Antibody substitutions at a charged surface of dihydroneopterin aldolase

The surface covered by the antibody Fv in this study was a largely helical, highly charged patch of 7,8-dihydroneopterin aldolase from Selenomonas. A row of acidic side chains ran along one helix, with basic residues nearby and aromatic residues on an adjoining strand and loop. Every structure and binding outcome described here was computed, and none was measured.

Target sequence: MAKIRMMNMMFYGFQGVYEYEKEQGAKLNVDVEMVTRDDKACDTDRIEDGAIDAAAVYPLIEDTVEETKVNLLMTLAAKTGDRILKKFPQVVEVTTRVRKHAVLIHGPLDYVEVEVTRRA

Starting Fv: VH: QVQLQESGPGLVKPSQTLSLTCSFSGFSLTGPFERVGWIRQPSGKGLEWLAHIKNIGLTYYNPSLKSRLTISKDTSKNQVSLKITSVTAADTAVYFCAHDSLGKRGFAYWGQGTLVTVSS VL: DIQMTQSTSSLSASVGDRVTITCRASQSVDHALNWYQQKPGKAVKLLIYYASNLQSGVPSRFSGSGSGTDYTLTISSLQQEDFATYFCQQRYTRPYTFGQGTKLEIK

This is the structural model for those sequences.
């Protein structure tokens, strides 16, 4: 098994329970970690042997974060993982982390992060 | 007010390069999520998304035309340009530029369109 | 690519009618579906985004619904200015494909 990480991708998302969140949006930082079925490509140096092309995954993540209007960041993270598993059958596990800095919490805090792991 | 206006050659001969310009006002391509896209409509047919460009210079192309398309921006002039190489009669259409608005609302603001005819 | 099909290319209706326009995707687009209005000589207008959200400045007689592969645009009481061509667009996966359009004409 091999692991591929796409770290700290920045998007502007419009998820939230409150109407102002849905209208104004917020900056989101996203991590995606993918586990492959095997590591055969490591031995063959051939992309068709189960390698992950991050350039092919990024548009899917971007489309999901930017075009999905749901209430919860957990739901966004779950949908992102599910879409990756569906589109890239060589991926057997996806962990998605979404960070939001613009939170209404009284007290010093950098961000709230949700993490969701989906498995094939 | 968000406004977009297309300009183009009107008539282009087969095998030549079609060049289009979108001039806009009321928004700037300095925000990370601002996008301008090109859509075309052949006579009596549906709409076809061609390309878009984000403020940071990232470009996105319809795979069916990718090898023939180039989208670029000139931020100082508030312009986005589209080039289509090796045109044929199938490229005869009305060409629109549109702002892909904040909030994941899709193409909220469109130009009026410019007709391009490919004829020998 | 995801194909978007509007099975009706032309629809006749009278002022005051309730009109429904349908759009079918070749695979689920999970509510990532917009509706647009096109009139000759006018800029294209966004009506509905994310299946059911009304764009600012659009009259409340317009509504959208649906899920998965099947979506509808409804005009509850047709007005004279509503005679136009209507397009759906999916934004689930690039390329962002459109339906071929449904022309709404005076009966």
């Amino acid at each position: 098994m091999a692991k591929i990480r796409m770290m700290n991708m920045m998007f502007y998302g419009f998820q939230g329970v409150y109407e102002y969140e849905k209208e104004q949006g917020a900056k989101l930082n996203v991590d995606v970690e993918m586990v492959t079925r095997d590591d055969k490509a490591c031995d063959t140096d051939r992309i068709e042997d189960g390698a992950i092309d991050a350039a092919a995954v990024y548009p899917l993540i971007e489309d999901t974060v930017e075009e999905t209007k749901v209430n919860l960041l957990m739901t966004l993270a779950a949908k992102t993982g599910d879409r990756i598993l569906k589109k890239f059958p060589q991926v057997v596990e996806v962990t998605t982390r979404v960070r939001k800095h613009a939170v209404l919490i009284h007290g010093p805090l950098d961000y709230v992060e949700v993490e969701v792991t989906r498995r094939a | 007010q968000v406004q977009l206006q297309e300009s183009g050659p009107g008539l282009v001969k087969p095998s030549q390069t079609l060049s289009l310009t979108c001039s806009f006002s009321g928004f700037s391509l300095t925000g990370p999520f601002e996008r301008v896209g090109w859509i075309r409509q052949p006579s009596g047919k549906g709409l076809e998304w061609l390309a878009h460009i984000k403020n940071i210079g990232l470009t996105y192309y319809n795979p069916s035309l990718k090898s023939r398309l180039t989208i670029s921006k000139d931020t100082s002039k508030n312009q986005v340009s589209l080039k289509i190489t090796s045109v044929t009669a199938a490229d005869t259409a009305v060409y629109f530029c549109a702002h892909d608005s904040l909030g994941k609302r899709g193409f909220a603001y469109w130009g009026q369109g410019t007709l391009v005819t490919v004829s020998s | 690519d995801i194909q978007m099909t509007q099975s009706t290319s032309s629809l006749s209706a009278s002022v005051g009618d309730r009109v429904t326009i349908t759009c079918r995707a070749s695979q689920s687009v999970d509510h990532a579906l917009n509706w647009y209005q096109q009139k000759p000589g006018k800029a294209v207008k966004l009506l509905i985004y994310y299946a059911s959200n009304l764009q600012s400045g659009v009259p409340s007689r317009f509504s959208g619904s649906g899920s998965g592969t099947d979506y509808t645009l409804t005009i509850s009481s047709l007005q004279q200015e509503d005679f136009a061509t209507y397009f759906c667009q999916q934004r689930y996966t690039r390329p962002y494909t459109f339906g071929q359009g449904t022309k709404l004409e005076i009966k």

Residues are numbered sequentially along each chain rather than by an antibody convention. HC and LC mark the antibody's heavy and light chains, and residues without either label belong to the target.

In the starting model, HC Arg35, HC Lys54, LC Arg91 and LC Arg94 formed salt bridges with the acidic row of Glu62, Asp63, Glu66 and Glu67. LC Asp30 paired with Lys79, LC Tyr92 and LC Thr93 engaged Arg83, and HC Phe33 rested against Tyr12. Each mutant was made from the best design so far, called the incumbent, and compared with it.

1. HC G106A ranked far lower than the starting design. This CDR-H3 glycine had no persistent contact with the target, and the mutant could not be placed reliably, so contacts offered no explanation. Glycine permits backbone angles and close spacing that alanine does not, and the loop may have depended on these.

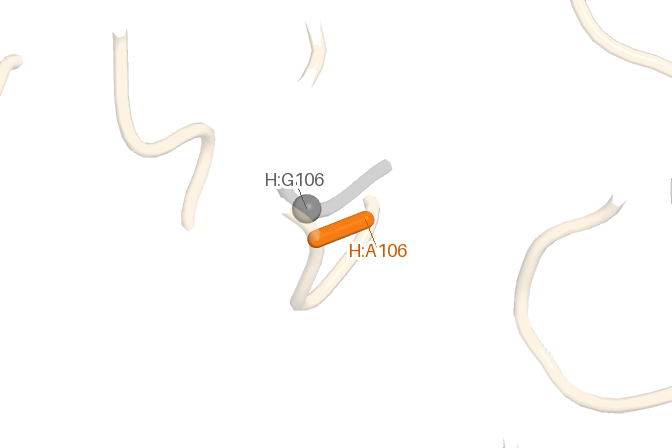
HC G106A is overlaid on the earlier design's pose, with the old residue gray and the new one orange; target residues, blue in close-ups, are too distant to appear. Here and below, any dashes link polar atoms that lie close in one sampled model; the text follows the consensus of the predictions, so the two can differ.

2. LC S52D left predicted affinity essentially unchanged and was not kept. Neither serine nor aspartate at this CDR-L2 position engaged the target steadily. Elsewhere, HC Arg105 gained a hydrogen bond to the Phe14 backbone and contact with Lys69, without evident benefit.

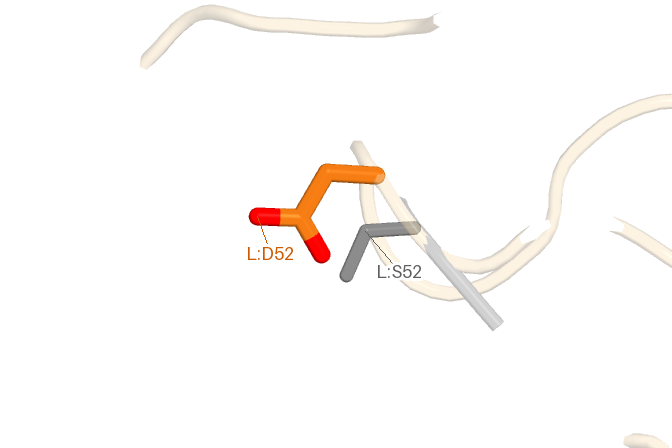
LC S52D is shown with no target residue near enough to draw.

3. HC K54R/K104R with LC S52D came out behind in the prediction. HC Lys54 had bridged Glu62 and Glu66, whereas arginine reached only Glu62. HC Arg104 kept the lysine's contact with Phe14 but brought positive charge close to Lys69, and LC Asp52 again stayed clear of the target. LC Asn53 gained a hydrogen bond to Lys69, while LC Arg94 lost its bond to the Pro59 backbone. Since LC S52D alone had been neutral, the heavy-chain substitutions were the likelier cause.

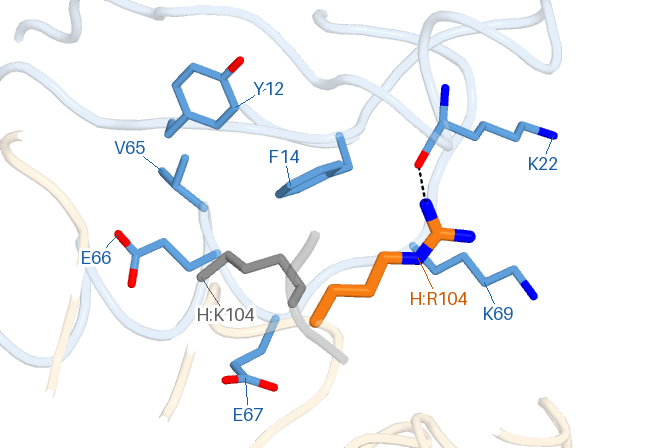
HC K104R is shown with target Tyr12, Phe14, Lys69 and neighboring residues.

4. Predicted affinity increased with HC R35K/D100N and LC R94K, and this mutant became the incumbent. In CDR-H1, HC Lys35 paired with Glu66, where arginine had paired with Glu67. In CDR-L3, LC Lys94 retained the salt bridges to Glu62 and Asp63 and the backbone hydrogen bond to Asp63, but gave up the arginine's contacts with Pro59 and its packing against Asp63. HC position 100 made no lasting contact in either form. Meanwhile HC Phe33 spread onto Met10 and Phe11, and HC Tyr60 met Pro59. The slimmer lysines may have let these rings settle closer, and removing an aspartate may have suited the acidic surface, but no single substitution could be credited.

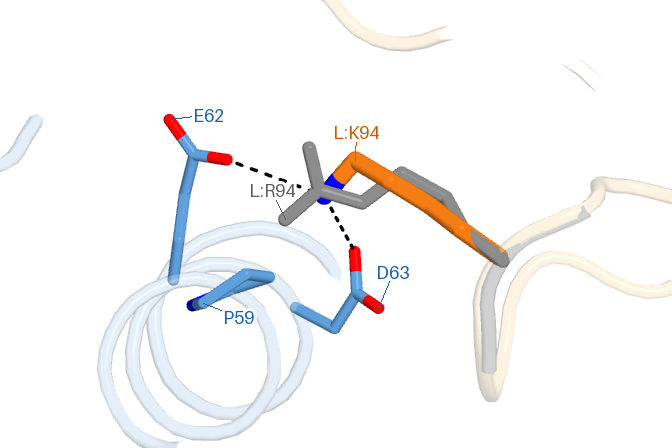
LC R94K is shown with target Pro59, Glu62 and Asp63.

5. LC N53T ranked level with the incumbent, which was retained. The CDR-L2 asparagine had only grazed Lys69, and threonine made no steady contact, so there was apparently little to lose.

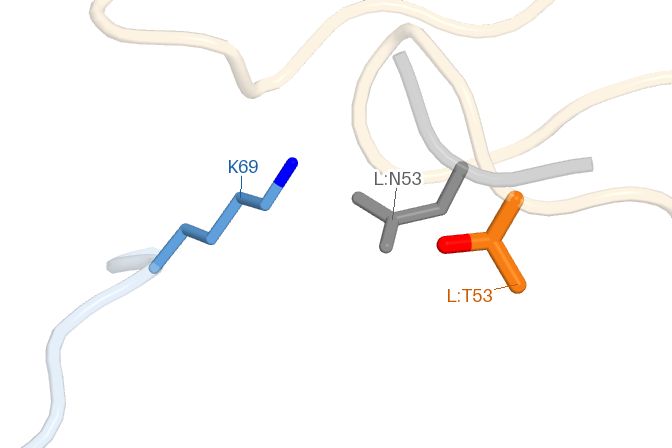
LC N53T is shown beside target Lys69.

6. HC G103F with LC A32N/Y92D was a much poorer predicted binder. HC Gly103 had brushed Phe14, and phenylalanine instead lay against Tyr12, while LC position 32 stayed in marginal contact with Glu67. LC Asp92 exchanged the tyrosine's packing against Arg83 for salt bridges to Arg83 and Lys87, and LC Thr93 gained a hydrogen bond to Lys87. However, Asp63 lost its hydrogen bond from the LC Lys94 backbone and its packing with LC Tyr96. The new charge pairs may have drawn CDR-L3 away from the acidic helix, or the added ring may have strained CDR-H3.

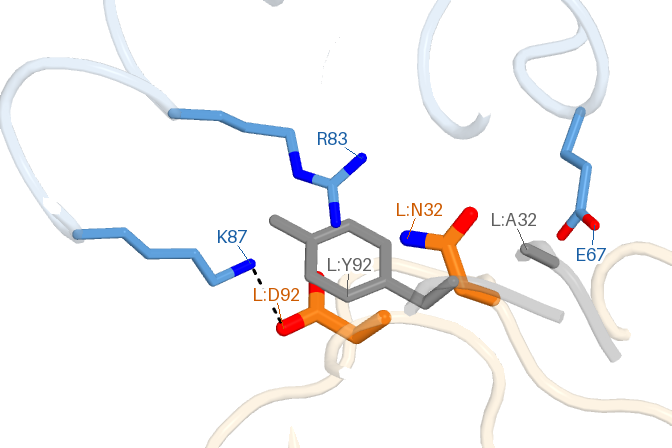
LC A32N/Y92D is shown with target Glu67, Arg83 and Lys87.

7. With HC R105E, predicted affinity decreased. The CDR-H3 arginine had rested on Phe14, whereas glutamate lay against Glu67 and Lys69, and LC Tyr49 also came to touch Lys69. Repulsion between the new carboxylate and Glu67, together with the lost Phe14 contact, probably outweighed these gains.

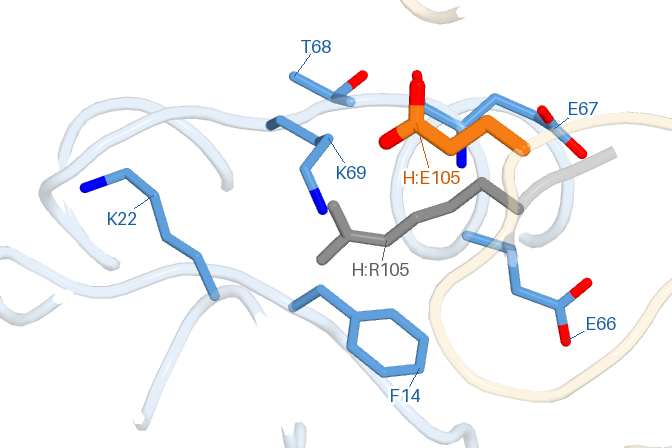
HC R105E is shown with target Phe14, Lys22 and Glu66 through Lys69.

8. LC T93E came out ahead in the prediction and was carried forward in the new incumbent. The threonine had been making only glancing contact with Asp63 and Arg83, while the longer glutamate formed a salt bridge with Lys87. This CDR-L3 position evidently reached the basic side of the site, where a negative charge was complementary. Unlike mutant 6, this one engaged Lys87 while keeping LC Tyr92.

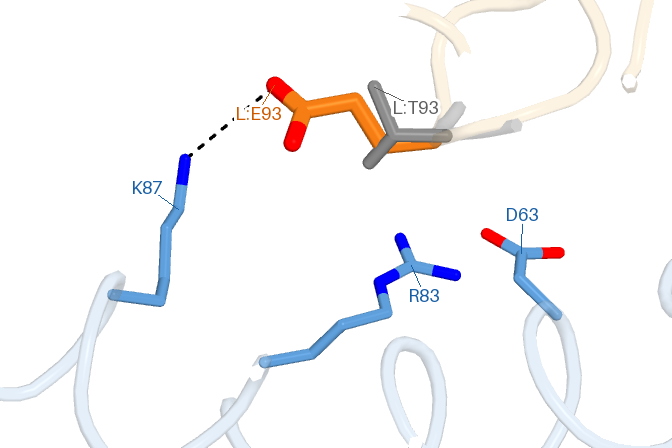
LC T93E is shown with target Asp63, Arg83 and Lys87.

9. HC G106A, made in the new incumbent, ranked lower. Neither residue held a contact with the target, but LC Tyr50 parted from Glu67 and LC Asn53 from Lys69, while HC Arg105 moved against Glu67. These indirect changes suggested that the added methyl group reshaped CDR-H3 and disturbed its neighbors.

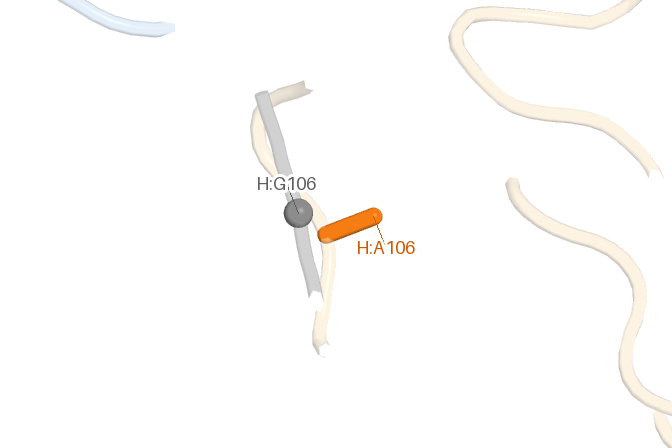
HC G106A is shown with no target residue within drawing distance.

10. LC N53T, also repeated in this background, made no appreciable difference to predicted affinity and was not adopted. The asparagine now lay against Lys69, and threonine replaced that packing with a hydrogen bond to the same residue, apparently an even exchange.

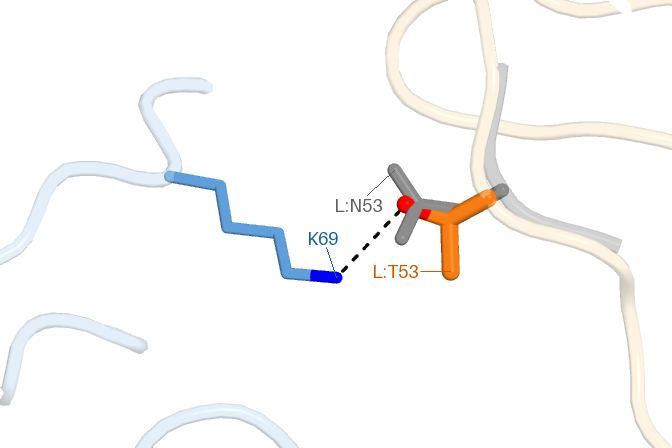
LC N53T is shown with target Lys69.

11. HC K54R alone tied with the incumbent in the prediction and was set aside. This CDR-H2 position again kept Glu62 and lost Glu66. HC Lys35 gained a salt bridge to Glu62, while HC Tyr60 lost its packing there, LC Tyr92 a hydrogen bond to Arg83, and LC Lys94 its backbone bond to Asp63. The neutral result pointed toward HC K104R as the liability in mutant 3, although the backgrounds differed.

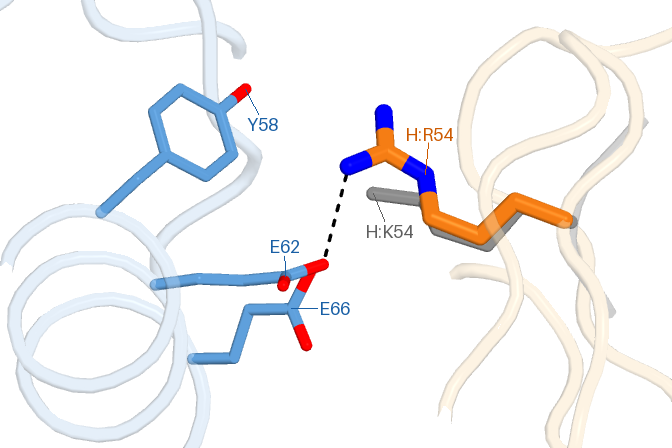
HC K54R is shown with target Tyr58, Glu62 and Glu66.

12. Predicted affinity was lower for HC R105G with LC N53T/R91Q. Glycine removed a positive charge near Lys69 but also the contact with Phe14, and LC Thr53 did not keep the asparagine's hold on Lys69. LC Gln91 still lay against Glu67, with a hydrogen bond in place of the salt bridge. HC Phe33 withdrew from Met10, Phe11 and Lys27. Because LC N53T alone was neutral, the loss of one or both arginines was probably responsible.

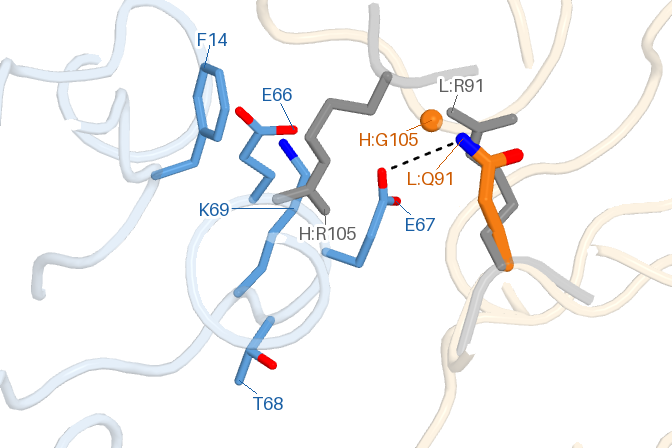
LC R91Q and HC R105G are shown with target Phe14 and Glu66 through Lys69.

13. HC F107L ranked about the same, and the incumbent stood. Neither side chain at this CDR-H3 position engaged the target, although LC Lys94 gained packing against Asp63. Leucine presumably filled the phenylalanine's hydrophobic role within the antibody.

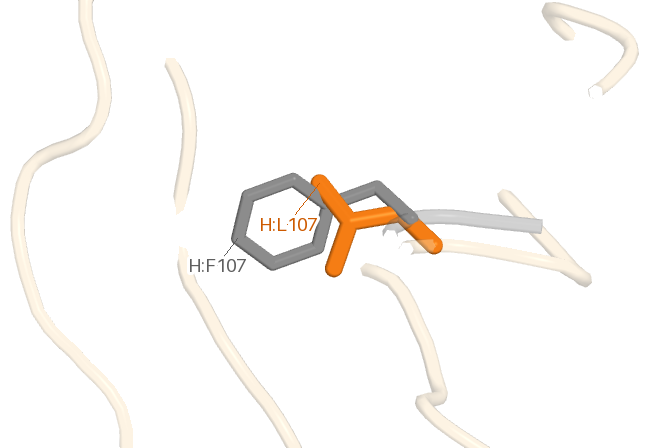
HC F107L is shown with no target residue close enough to include.

14. HC L102G with LC N53S/R91G fell far behind in the prediction. HC Leu102 had leaned on Tyr12, LC Asn53 on Lys69 and LC Arg91 on its salt-bridge partner Glu67, and the smaller replacements only skimmed the target. HC Phe33 also lost Lys27, while HC Lys104 gained contact with Lys69. The glycines probably cost both side-chain interactions and loop rigidity, though each substitution's share was unresolved.

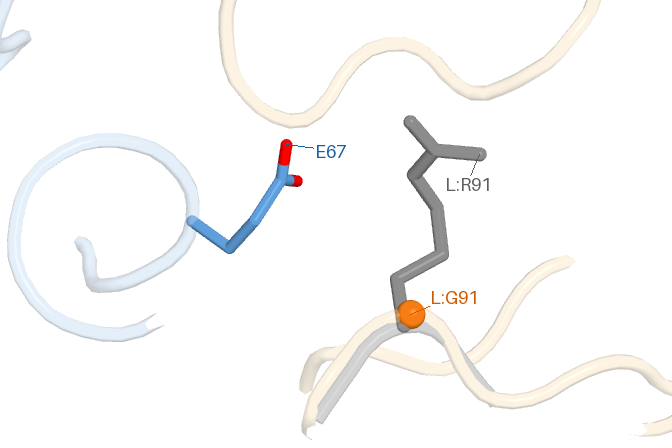
LC R91G is shown with target Glu67.

15. HC L102G by itself was a poorer predicted binder. The hydrophobic contact between this CDR-H3 leucine and Tyr12 gave way to a faint touch on Phe14. LC Tyr50 lost Glu67 and LC Asn53 lost Lys69, and a new salt bridge from HC Arg105 to Glu23 did not compensate. The leucine therefore mattered in its own right, and the steeper decline of mutant 14 suggested an additional light-chain cost, plausibly from LC R91G.

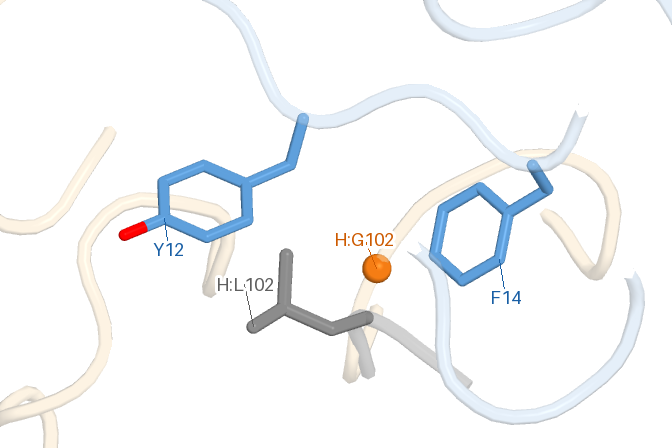
HC L102G is shown with target Tyr12 and Phe14.

16. For HC F33P/R105F with LC Y92R, predicted affinity decreased sharply. HC Phe33 had covered Met10, Phe11, Tyr12 and Lys27, of which proline kept only Tyr12. HC Phe105 lay along Glu66 through Lys69 instead of on Phe14. LC Arg92 stayed against Arg83, putting like charges together. HC Lys35 gained a salt bridge to Glu67, but LC Tyr50 lost that residue and LC Lys94 lost its backbone bond to Asp63. Reduced aromatic packing at the strand and charge repulsion were both plausible causes.

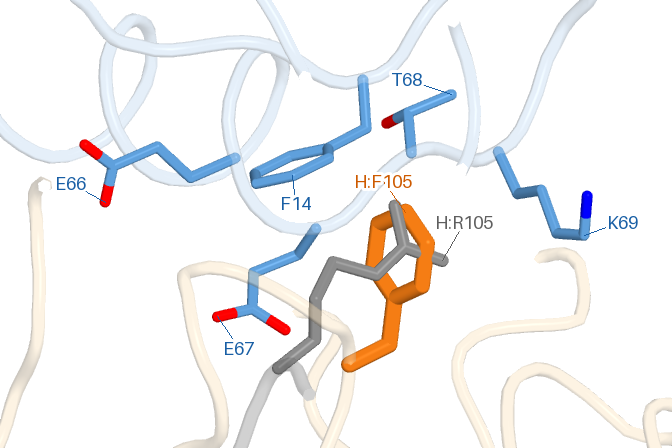
HC R105F is shown with target Phe14 and Glu66 through Lys69.

17. HC K35Y left predicted affinity about where it was and did not displace the incumbent. The salt bridge to Glu66 disappeared, and tyrosine found no stable partner on the target. That bridge seemed dispensable, perhaps because HC Lys54 also paired with Glu66.

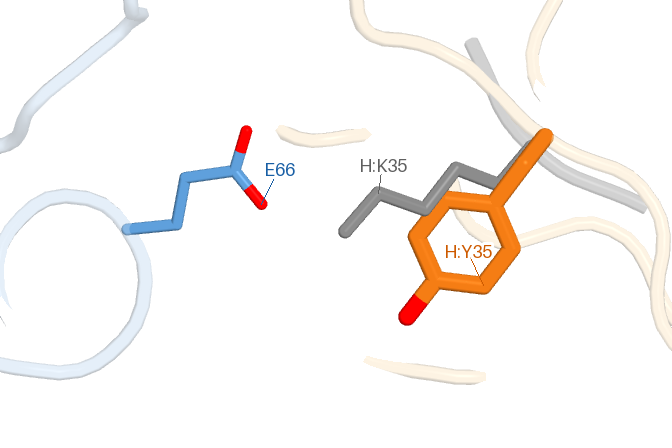
HC K35Y is shown with target Glu66.

The best design overall was mutant 8, carrying HC R35K/D100N and LC T93E/R94K. It was a better predicted binder than the starting Fv, and its interface was modelled with moderate confidence.

Final Fv: VH: QVQLQESGPGLVKPSQTLSLTCSFSGFSLTGPFEKVGWIRQPSGKGLEWLAHIKNIGLTYYNPSLKSRLTISKDTSKNQVSLKITSVTAADTAVYFCAHNSLGKRGFAYWGQGTLVTVSS VL: DIQMTQSTSSLSASVGDRVTITCRASQSVDHALNWYQQKPGKAVKLLIYYASNLQSGVPSRFSGSGSGTDYTLTISSLQQEDFATYFCQQRYEKPYTFGQGTKLEIK

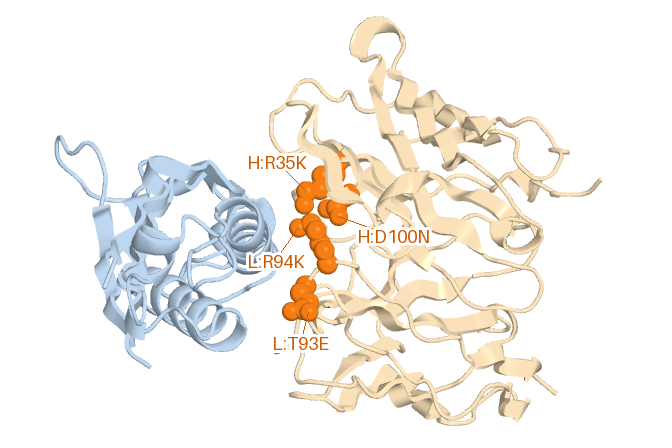
The final complex is shown with the target pale blue, the antibody pale orange and the side chains that differ from the start as orange spheres.

The predictions favored a binder that matched each part of this surface locally. Along the acidic helix, that meant positive side chains at HC 54, LC 91 and LC 94, with HC Tyr60 and LC Tyr96 hydrogen-bonding to Glu62 and Asp63. On the basic side it meant carboxylates, with LC Asp30 facing Lys79 and LC Glu93 facing Lys87, the latter being the only gain traced to a single substitution. The favored models also kept an aromatic ring at HC 33 and a hydrophobic side chain at HC 102 against Tyr12, arginine at HC 105 against Phe14, and tyrosine at LC 92 against Arg83, although HC 33, LC 91 and LC 92 were changed only in combinations. HC 35, HC 107, LC 52 and LC 53 tolerated the single substitutions tried. The predictions argued against enlarging HC Gly106, placing an acid at HC 105 beside Glu67, or cutting contacting side chains back to glycine, and, less certainly, against crowding Lys69 or Arg83 with a new arginine.